The target was a polyketide cyclase/dehydrase from Dermatophilaceae.

Target sequence: MAEFSVARSVHIEAPPSRVHDLIDDLRHWEHWSPWNDLDPDMRHHYTGPERGVGARHTWTGNKTAGEGSMEITASSRSEVDLQLVFVRPFPARQRARFDIVPAGGGTDVTWTMTGRQNLVGKLFFVVMRMDKRLGGDFEKGLARLKTLAQS

Starting minibinder: ESELERMIRQLEFIVDEAEENGVSALDAFYSAFMGFGSSEDDDESSEENRRRQLRKFKSALRFFRRIRDQ

Backbone model:
């Protein structure tokens, strides 16, 4: 069973701690996540700690935004890892990772999403050009994160 | 259920949804495979592009069914 990987990066003129805080608190994602555009009426439910390991966000949206949850599984100055669980029509588990690196008085952030896929998943990924589509979403989100962190 | 049988069921679901509800249904599956849907239109957003994509899924379904039946 293969594993897909999509990653994008941005340079942010803000301290790493500021960038980390905007990722580590899942409520802040409502201000920068590219997928907020998919359903303006999306329902959000937050459980666990307000931030850091164990913080959890469950969403229920329209057909495009879907249903699922994400939970922070590791958090440090340089890294935030999340487990994502999707419900319909096929259950899926994916991981997101943010690498947060001091760079030139600011911060370099890399957003990586990975997941396991069988041959049908790989076919779907290639045929539907998911590396381009998902990568574009990451670029939008990282640009918004940059604007937010620099404000 | 074997991995081959599960793959066939997944392809059957994709093809059946696109045939019953139109090829635009392929866009909704982004959530199922990737967790979030794509917000960006592709370079060729026409129904023709989606029909080409559906034909590829149909070809794959035929291929895996042939393997199962050997």
């Amino acid at each position: 069973m293969a594993e897909f990987s999509v990653a994008r990066s941005v340079h942010i003129e803000a301290p790493p701690s500021r960038v980390h805080d905007l990722i580590d608190d899942l409520r802040h994602w409502e201000h920068w996540s590219p997928w907020n555009d998919l359903d303006p009426d999306m329902r959000h439910h937050y459980t666990g700690p307000e931030r850091g390991v164990g913080a959890r966000h469950t969403w229920t949206g329209n057909k495009t935004a879907g249903e699922g949850s994400m939970e922070i599984t590791a958090s440090s100055r340089s890294e935030v890892d999340l487990q994502l669980v999707f419900v319909r029509p096929f259950p899926a588990r994916q991981r997101a990772r943010f690498d947060i690196v001091p760079a030139g008085g600011g911060t370099d952030v890399t957003w990586t999403m990975t997941g396991r896929q069988n041959l049908v998943g790989k076919l779907f990924f290639v045929v539907m050009r998911m590396d381009k589509r998902l990568g574009g979403d990451f670029e939008k989100g990282l640009a918004r994160l940059k604007t937010l962190a620099q404000s | 259920e074997s991995e081959l049988e599960r793959m066939i069921r997944q392809l059957e679901f994709i093809v059946d949804e696109a045939e019953e509800n139109g090829v635009s249904a392929l866009d909704a599956f982004y959530s199922a495979f990737m967790g979030f849907g794509s917000s960006e239109d592709d370079d060729e957003s026409s129904e023709e592009n989606r029909r080409r994509q559906l034909r590829k899924f149909k070809s794959a379904l035929r291929f895996f069914r042939r393997i199962r039946d050997q």

All structures and binding effects described here were predicted by computation, not measured.

The first trial changed binder Phe13 to Tyr and Gln53 to Ala. Phe13 had rested on the target's Pro89 and Phe90, while Gln53 touched target Met128 and hydrogen-bonded to the Val127 backbone. The modeled complex was stabilized, and this design became the parent. Tyr13 kept the ring contacts and Ala53 touched only Val127, which left the gain unexplained.

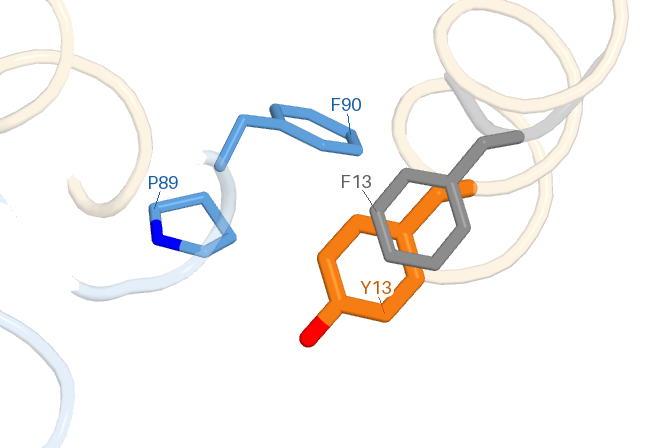
Phe13 to Tyr beside target Pro89 and Phe90, with the old side chain gray, the new one orange and target residues blue. Dashes in these pictures mark polar contacts in a single prediction; the text goes by what most predictions agree on, which may be fewer bonds.

Trial 2 changed Arg6 to Asn, Leu11 to Arg, Glu17 to Asp and Phe33 to Val. On the target, Arg6 had grazed Asn118, Leu11 touched Val120, Glu17 paired with Lys63, and Phe33 covered Gly121 and Phe124. Against the parent, the prediction was far worse. No reliable pose emerged, perhaps because a charge and a smaller side chain had entered hydrophobic contacts.

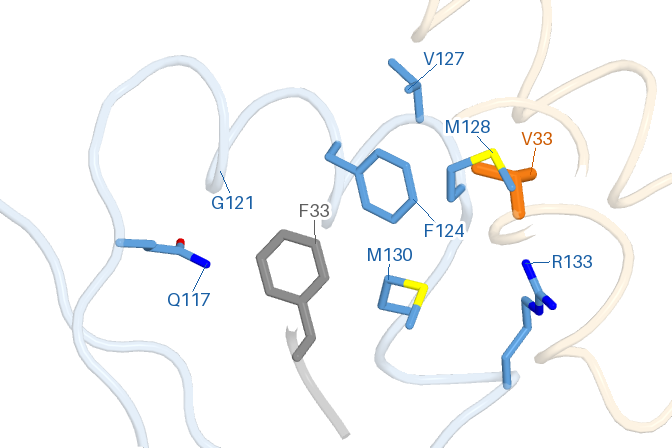
Phe33 to Val, laid onto the parent's pose, near target Gly121 and Phe124.

Trial 3 changed Ala28 to Val, Phe36 to Met and Arg50 to Lys, at positions near the target's Lys63, Trp35 and Arg133, respectively. Predicted binding stayed level, and the parent was kept. Met36 reached target Trp35 and Trp59, and Lys50 met Met128. A flexible hydrophobic side chain seemed tolerable at loop position 36.

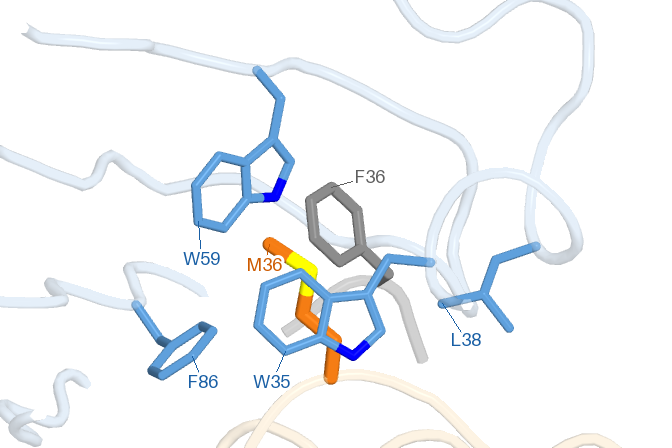
Phe36 to Met near target Trp35 and Trp59.

Trial 4 changed Glu3 to Arg, Phe36 to Trp and Asp43 to Glu. Glu3 had hydrogen-bonded to target Asn118, Phe36 lay against Trp35, and Asp43 had no lasting partner. The variant was expected to bind worse. Trp36 added target Leu38 and Leu84, but Arg3 lost the hydrogen bond, which may have outweighed the extra packing.

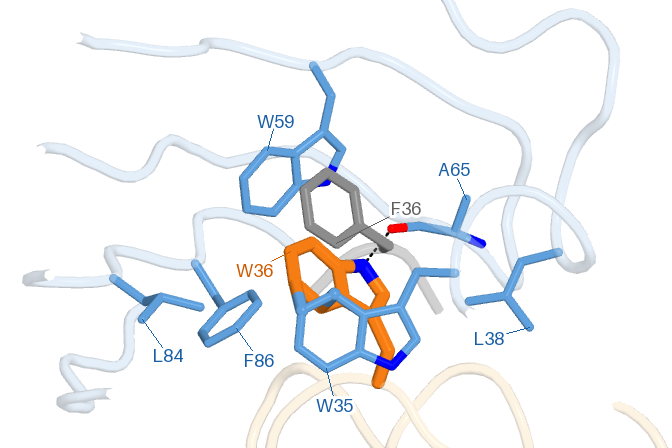
Phe36 to Trp near target Trp35, Leu38 and Leu84.

Trial 5 changed Met7 to Gln, Glu40 to Gln and Phe57 to Lys. Met7 had touched the target's Leu119 and Val120, Glu40 paired with Lys140, and Phe57 covered Leu123, Phe124 and Val127. The replacements sharply decreased predicted affinity. The binder found no dependable placement, plausibly because polar groups now faced a greasy target helix.

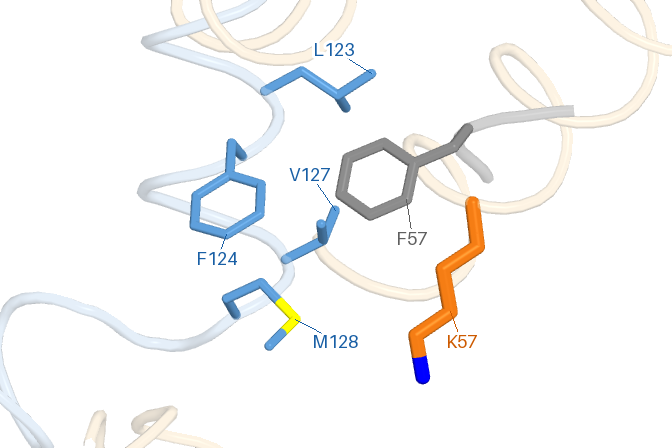
Phe57 to Lys, laid onto the parent's pose, near target Leu123, Phe124 and Val127.

Trial 6 changed Phe29 to Thr, Tyr30 to Trp, Phe33 to Trp and Arg50 to Gly. On the target, Phe29 had touched Pro89 and Phe124, Tyr30 lay along Met130, Arg133 and Leu134, Phe33 covered Gly121 and Phe124, and Arg50 sat near Arg133. The modeled complex was stabilized, making this the parent. Trp30 met target Phe124, Phe125 and Met130, while Trp33 spanned Pro89, Phe90, Val120 and Gly121. The larger rings may have filled the hydrophobic surface better, and Gly50 removed a likely charge repulsion, but no replacement was tested alone.

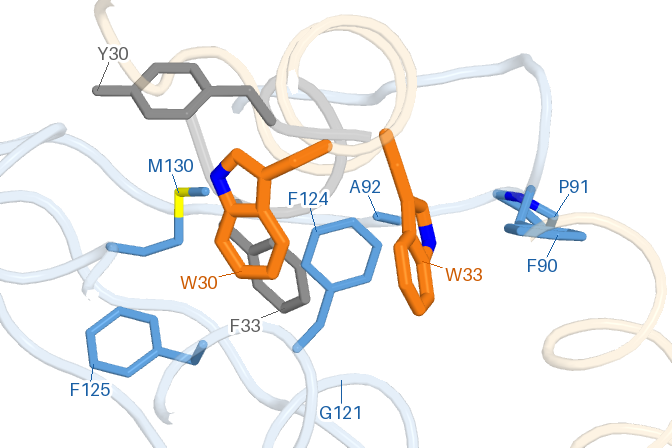
Phe33 to Trp and Tyr30 to Trp among target Phe90, Gly121, Phe124, Phe125 and Met130.

Trial 7 changed Arg9 to Phe, Ala28 to Met, Ala32 to Ser and Met34 to Gln. Arg9 and Met34 had only brushed the target, Ala28 touched its Thr64, and Ala32 made a backbone hydrogen bond there. The prediction fell below the parent's. Phe9 gained target Phe90, but Gln34 found no partner, and binder positions 31 and 32 lost their bonds to Thr64, a possible cause.

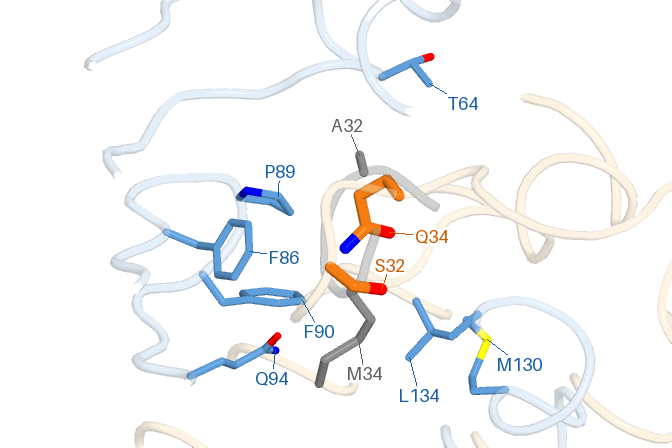
Ala32 to Ser and Met34 to Gln near target Thr64, Phe86 and Gln94.

Trial 8 changed Met7 to Trp, Leu11 to Ile, Ala28 to Ser and Glu40 to Ile. Met7 and Leu11 had shared target Val120, Ala28 touched Thr64, and Glu40 was now free. Predicted binding dropped steeply. The new residues all made contact, but binder Glu3 and Ser31 lost hydrogen bonds, suggesting that the altered shapes disturbed the fit.

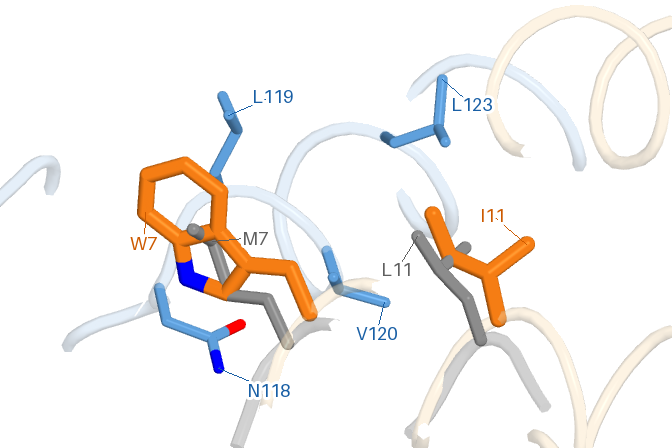
Met7 to Trp and Leu11 to Ile beside target Leu119 and Val120.

Trial 9 changed Gln10 to Met, Ala32 to Thr and Trp33 to Val. Gln10 and Ala32 had hydrogen-bonded to target Asn118 and Thr64, respectively, and Trp33 bridged the Phe90 loop and Gly121. The variant was expected to bind far worse. Both bonds vanished, and Val33 only skimmed Gly121, apparently too short to span the gap.

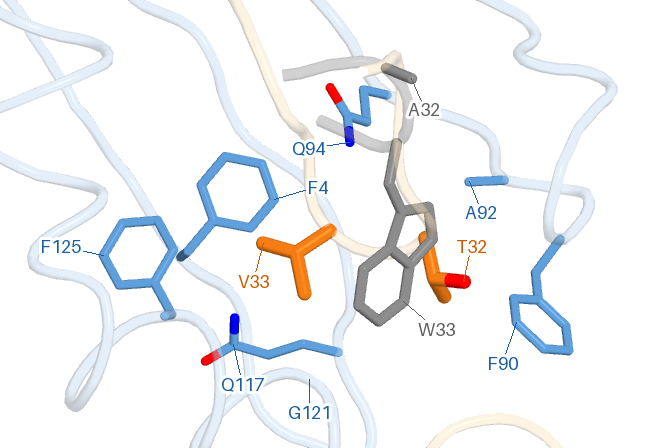
Trp33 to Val and Ala32 to Thr near target Phe90 and Gly121.

Trial 10 changed Phe36 to Gln and Ser38 to Ala. Phe36 had nestled among the target's Pro34, Trp35, Leu134, Asp137 and Phe138, and Ser38 hydrogen-bonded to Asp137. Computed affinity decreased greatly. Gln36 retained only Trp35 and Ala38 lost contact, so the loop had probably surrendered both a hydrophobic and a polar anchor.

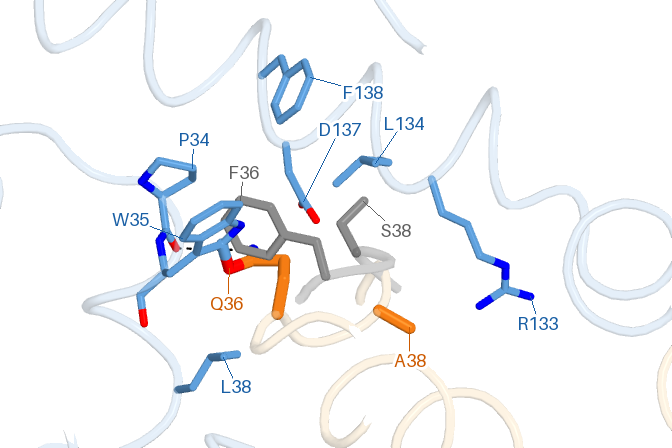
Phe36 to Gln and Ser38 to Ala near target Trp35, Asp137 and Phe138.

Trial 11 changed Tyr13 to Arg, Glu17 to Met, Phe36 to Val and Glu40 to Ile. Tyr13 had covered target Pro89 and Phe90, Glu17 paired with Lys63, Phe36 occupied the Trp35 pocket, and Glu40 was unengaged. The modeled complex was strongly destabilized. Arg13 kept only Phe90, Val36 kept only Trp35, and the salt bridge disappeared. Any of these losses could have mattered.

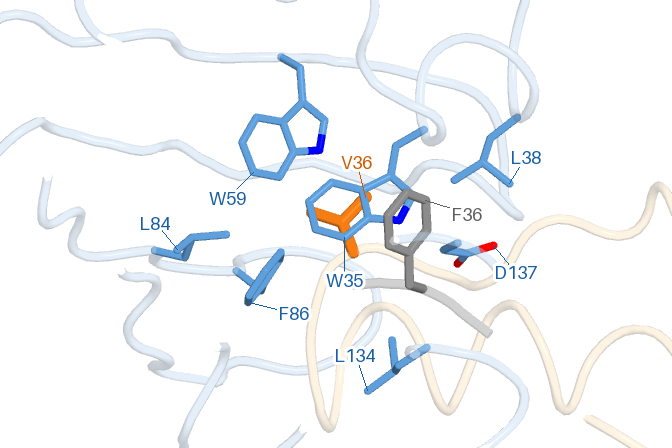
Phe36 to Val near target Trp35 and Leu134.

Trial 12 changed Gln10 to His, Ala32 to Val and Lys56 to Val, at positions that had engaged target Asn118, Thr64 and Val127, respectively. Relative to the parent, the prediction was much worse. His10 lost the Asn118 bond, Val56 moved to target Leu123, and the Thr64 bonds broke. A branched side chain at 32 may have obstructed the close backbone approach.

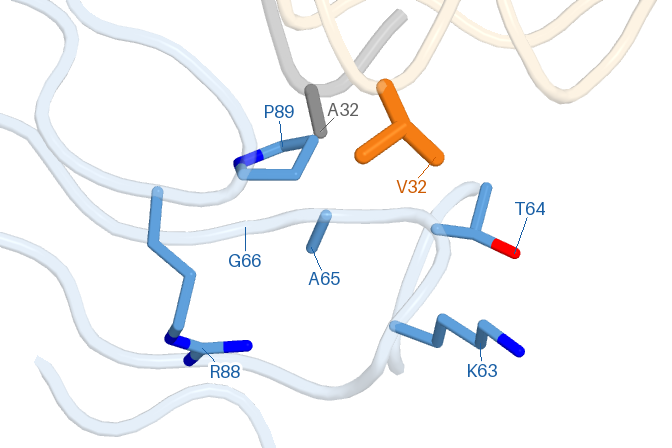
Ala32 to Val near target Thr64 and Pro89.

Trial 13 changed Ala32 to Ser and Phe36 to Gln, revisiting the contacts with target Thr64 and the Trp35 pocket. Predicted binding dropped. Ser32 kept its backbone bond, although neighboring Ser31 lost its own. Gln36 left the pocket for target Leu38 and Asp137, as might be expected of an amide offered aromatic surroundings.

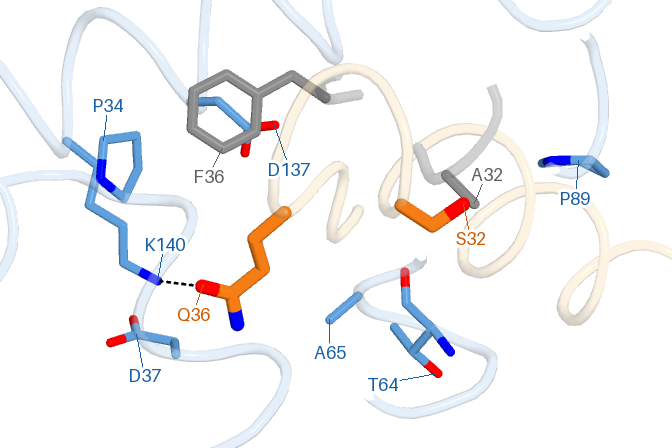
Phe36 to Gln and Ala32 to Ser near target Pro34, Thr64 and Asp137.

Trial 14 changed Arg6 to Leu, Thr29 to Ile and Met34 to Gln. Arg6 had no steady partner, Thr29 touched target Phe124, and Met34 lightly brushed Gln94 and its neighbors. The variant was expected to bind better and became the parent. Ile29 stayed on Phe124, Gln34 hydrogen-bonded to Gln94, and binder Trp30 gained target Phe4 and Leu134. Gln34 had made no such bond in trial 7, so any benefit probably depended on its surroundings.

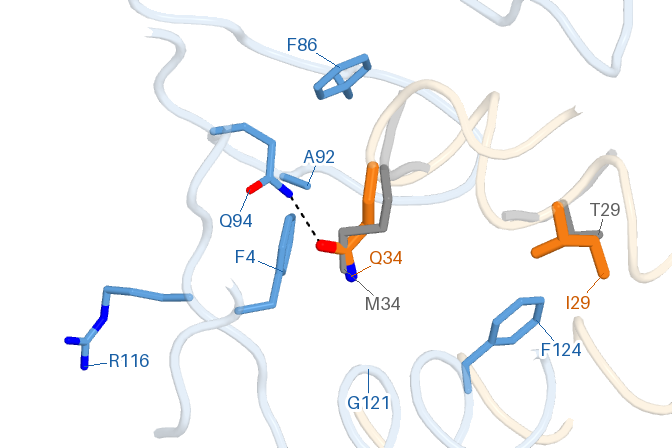
Met34 to Gln and Thr29 to Ile near target Gln94 and Phe124.

Trial 15 changed Leu26 to Met, Asp27 to Pro, Gly37 to Leu and Phe57 to Ala. These had engaged target Met128, Arg133, Asp137 and the patch around Phe124, respectively. Predicted affinity decreased sharply. The binder shifted, the Arg133 salt bridge and Gly37's backbone bond were lost, and Ala57 hardly reached Leu123. Proline may also have strained the binder's second helix.

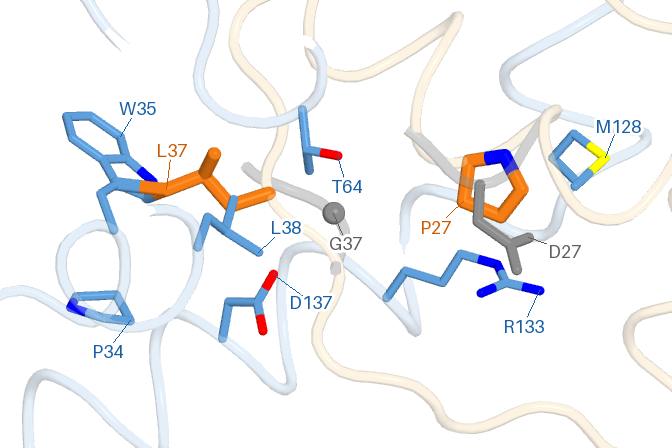
Gly37 to Leu and Asp27 to Pro near target Leu38, Met128, Arg133 and Asp137.

Trial 16 changed Arg9 to Glu and Ser31 to Met. Arg9 had leaned on target Phe90, and Ser31 hydrogen-bonded to the Thr64 backbone. The modeled complex was greatly destabilized. Glu9 lost contact, while Met31 touched Thr64 without the bond. Binder Trp30 also lost target Phe4 and Leu134, suggesting that the small hydroxyl had helped seat the helix.

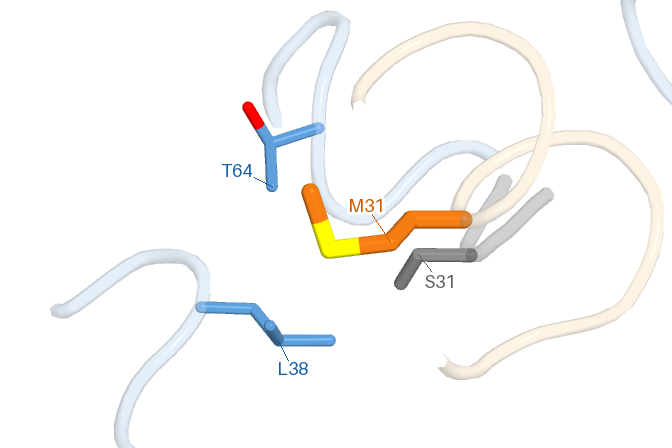
Ser31 to Met near target Leu38 and Thr64.

Trial 17 changed Tyr13 to Ala, Phe36 to Val, Glu44 to Ala and Phe57 to Tyr. Glu44 had been free, while the aromatic residues lay on target Phe90, Trp35 and Phe124, respectively. The prediction was far below the parent's. No trustworthy pose remained, plausibly because rings were removed at 13 and 36 and a hydroxyl was added at a hydrophobic contact.

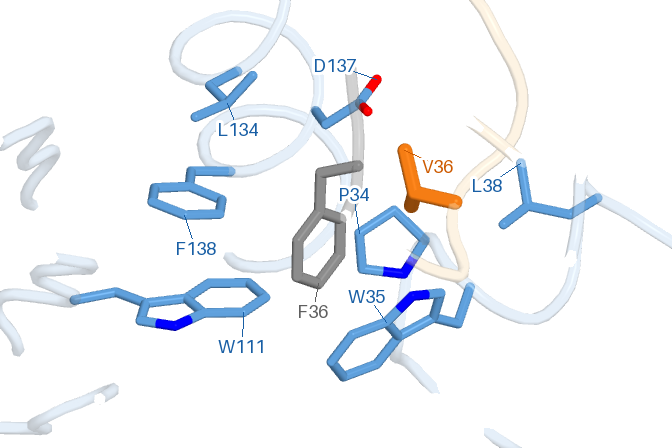
Phe36 to Val, laid onto the parent's pose, near target Trp35, Trp111 and Phe138.

Trial 18 changed Trp33 to Phe, Phe36 to Asp and Asn49 to Phe. Trp33 had bridged target Phe90 and Gly121, Phe36 filled the Trp35 pocket, and Asn49 was unengaged. Predicted binding dropped heavily. The binder shifted, Phe49 reached target Met128 and Arg129, and Phe33 lost contact. Asp36 likely suited neither the hydrophobic pocket nor the target's nearby Asp137.

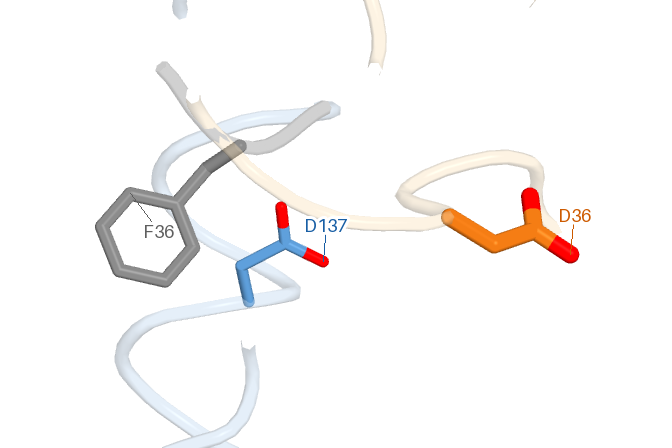
Phe36 to Asp near target Asp137.

The best design came from trial 14 and carried the replacements of trials 1, 6 and 14. It was predicted to bind far better than the start, with a confidently modeled interface.

Final sequence: ESELELMIRQLEYIVDEAEENGVSALDAIWSAWQGFGSSEDDDESSEENGRRALRKFKSALRFFRRIRDQ

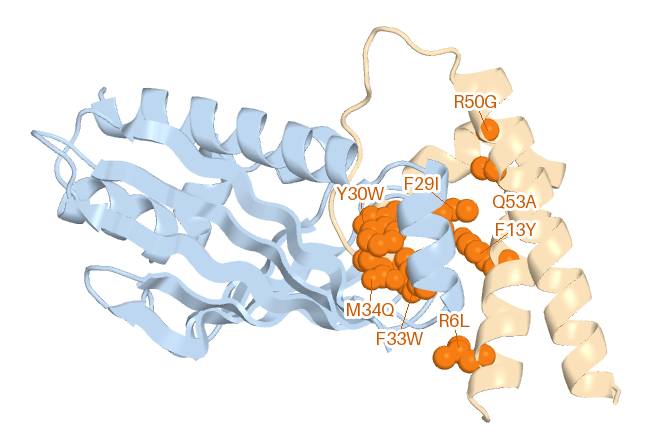
The final complex, with the target pale blue, the binder pale orange and side chains that differ from the start as orange spheres.

The predictions favored broad hydrophobic coverage of the target's Phe90 loop and its Leu119 to Met130 stretch. Binder Trp30 and Trp33 sat at the center, supported by Met7, Leu11, Ile29, an aromatic ring at 13 and Phe57. Phe36 filled the pocket formed by target Trp35, Trp111 and Phe138, and only methionine had replaced it in a design without a predicted loss.

Around that core, the models favored small Ala28, Ser31 and Ala32 against target Thr64, and Gly37, Ser38 and Ser39 hydrogen-bonding to target Asp137. Binder Glu3 and Gln10 bonded to target Asn118, and Gln34 to Gln94, while acidic Glu17 and Asp27 paired with target Lys63 and Arg133.

Designs fared worse in prediction when they shrank position 33, put small or polar residues at 36 or 57, enlarged 31 or 32, or replaced Met7, Gln10 or Leu11. Because replacements always came in groups, these preferences remained inferences about each position.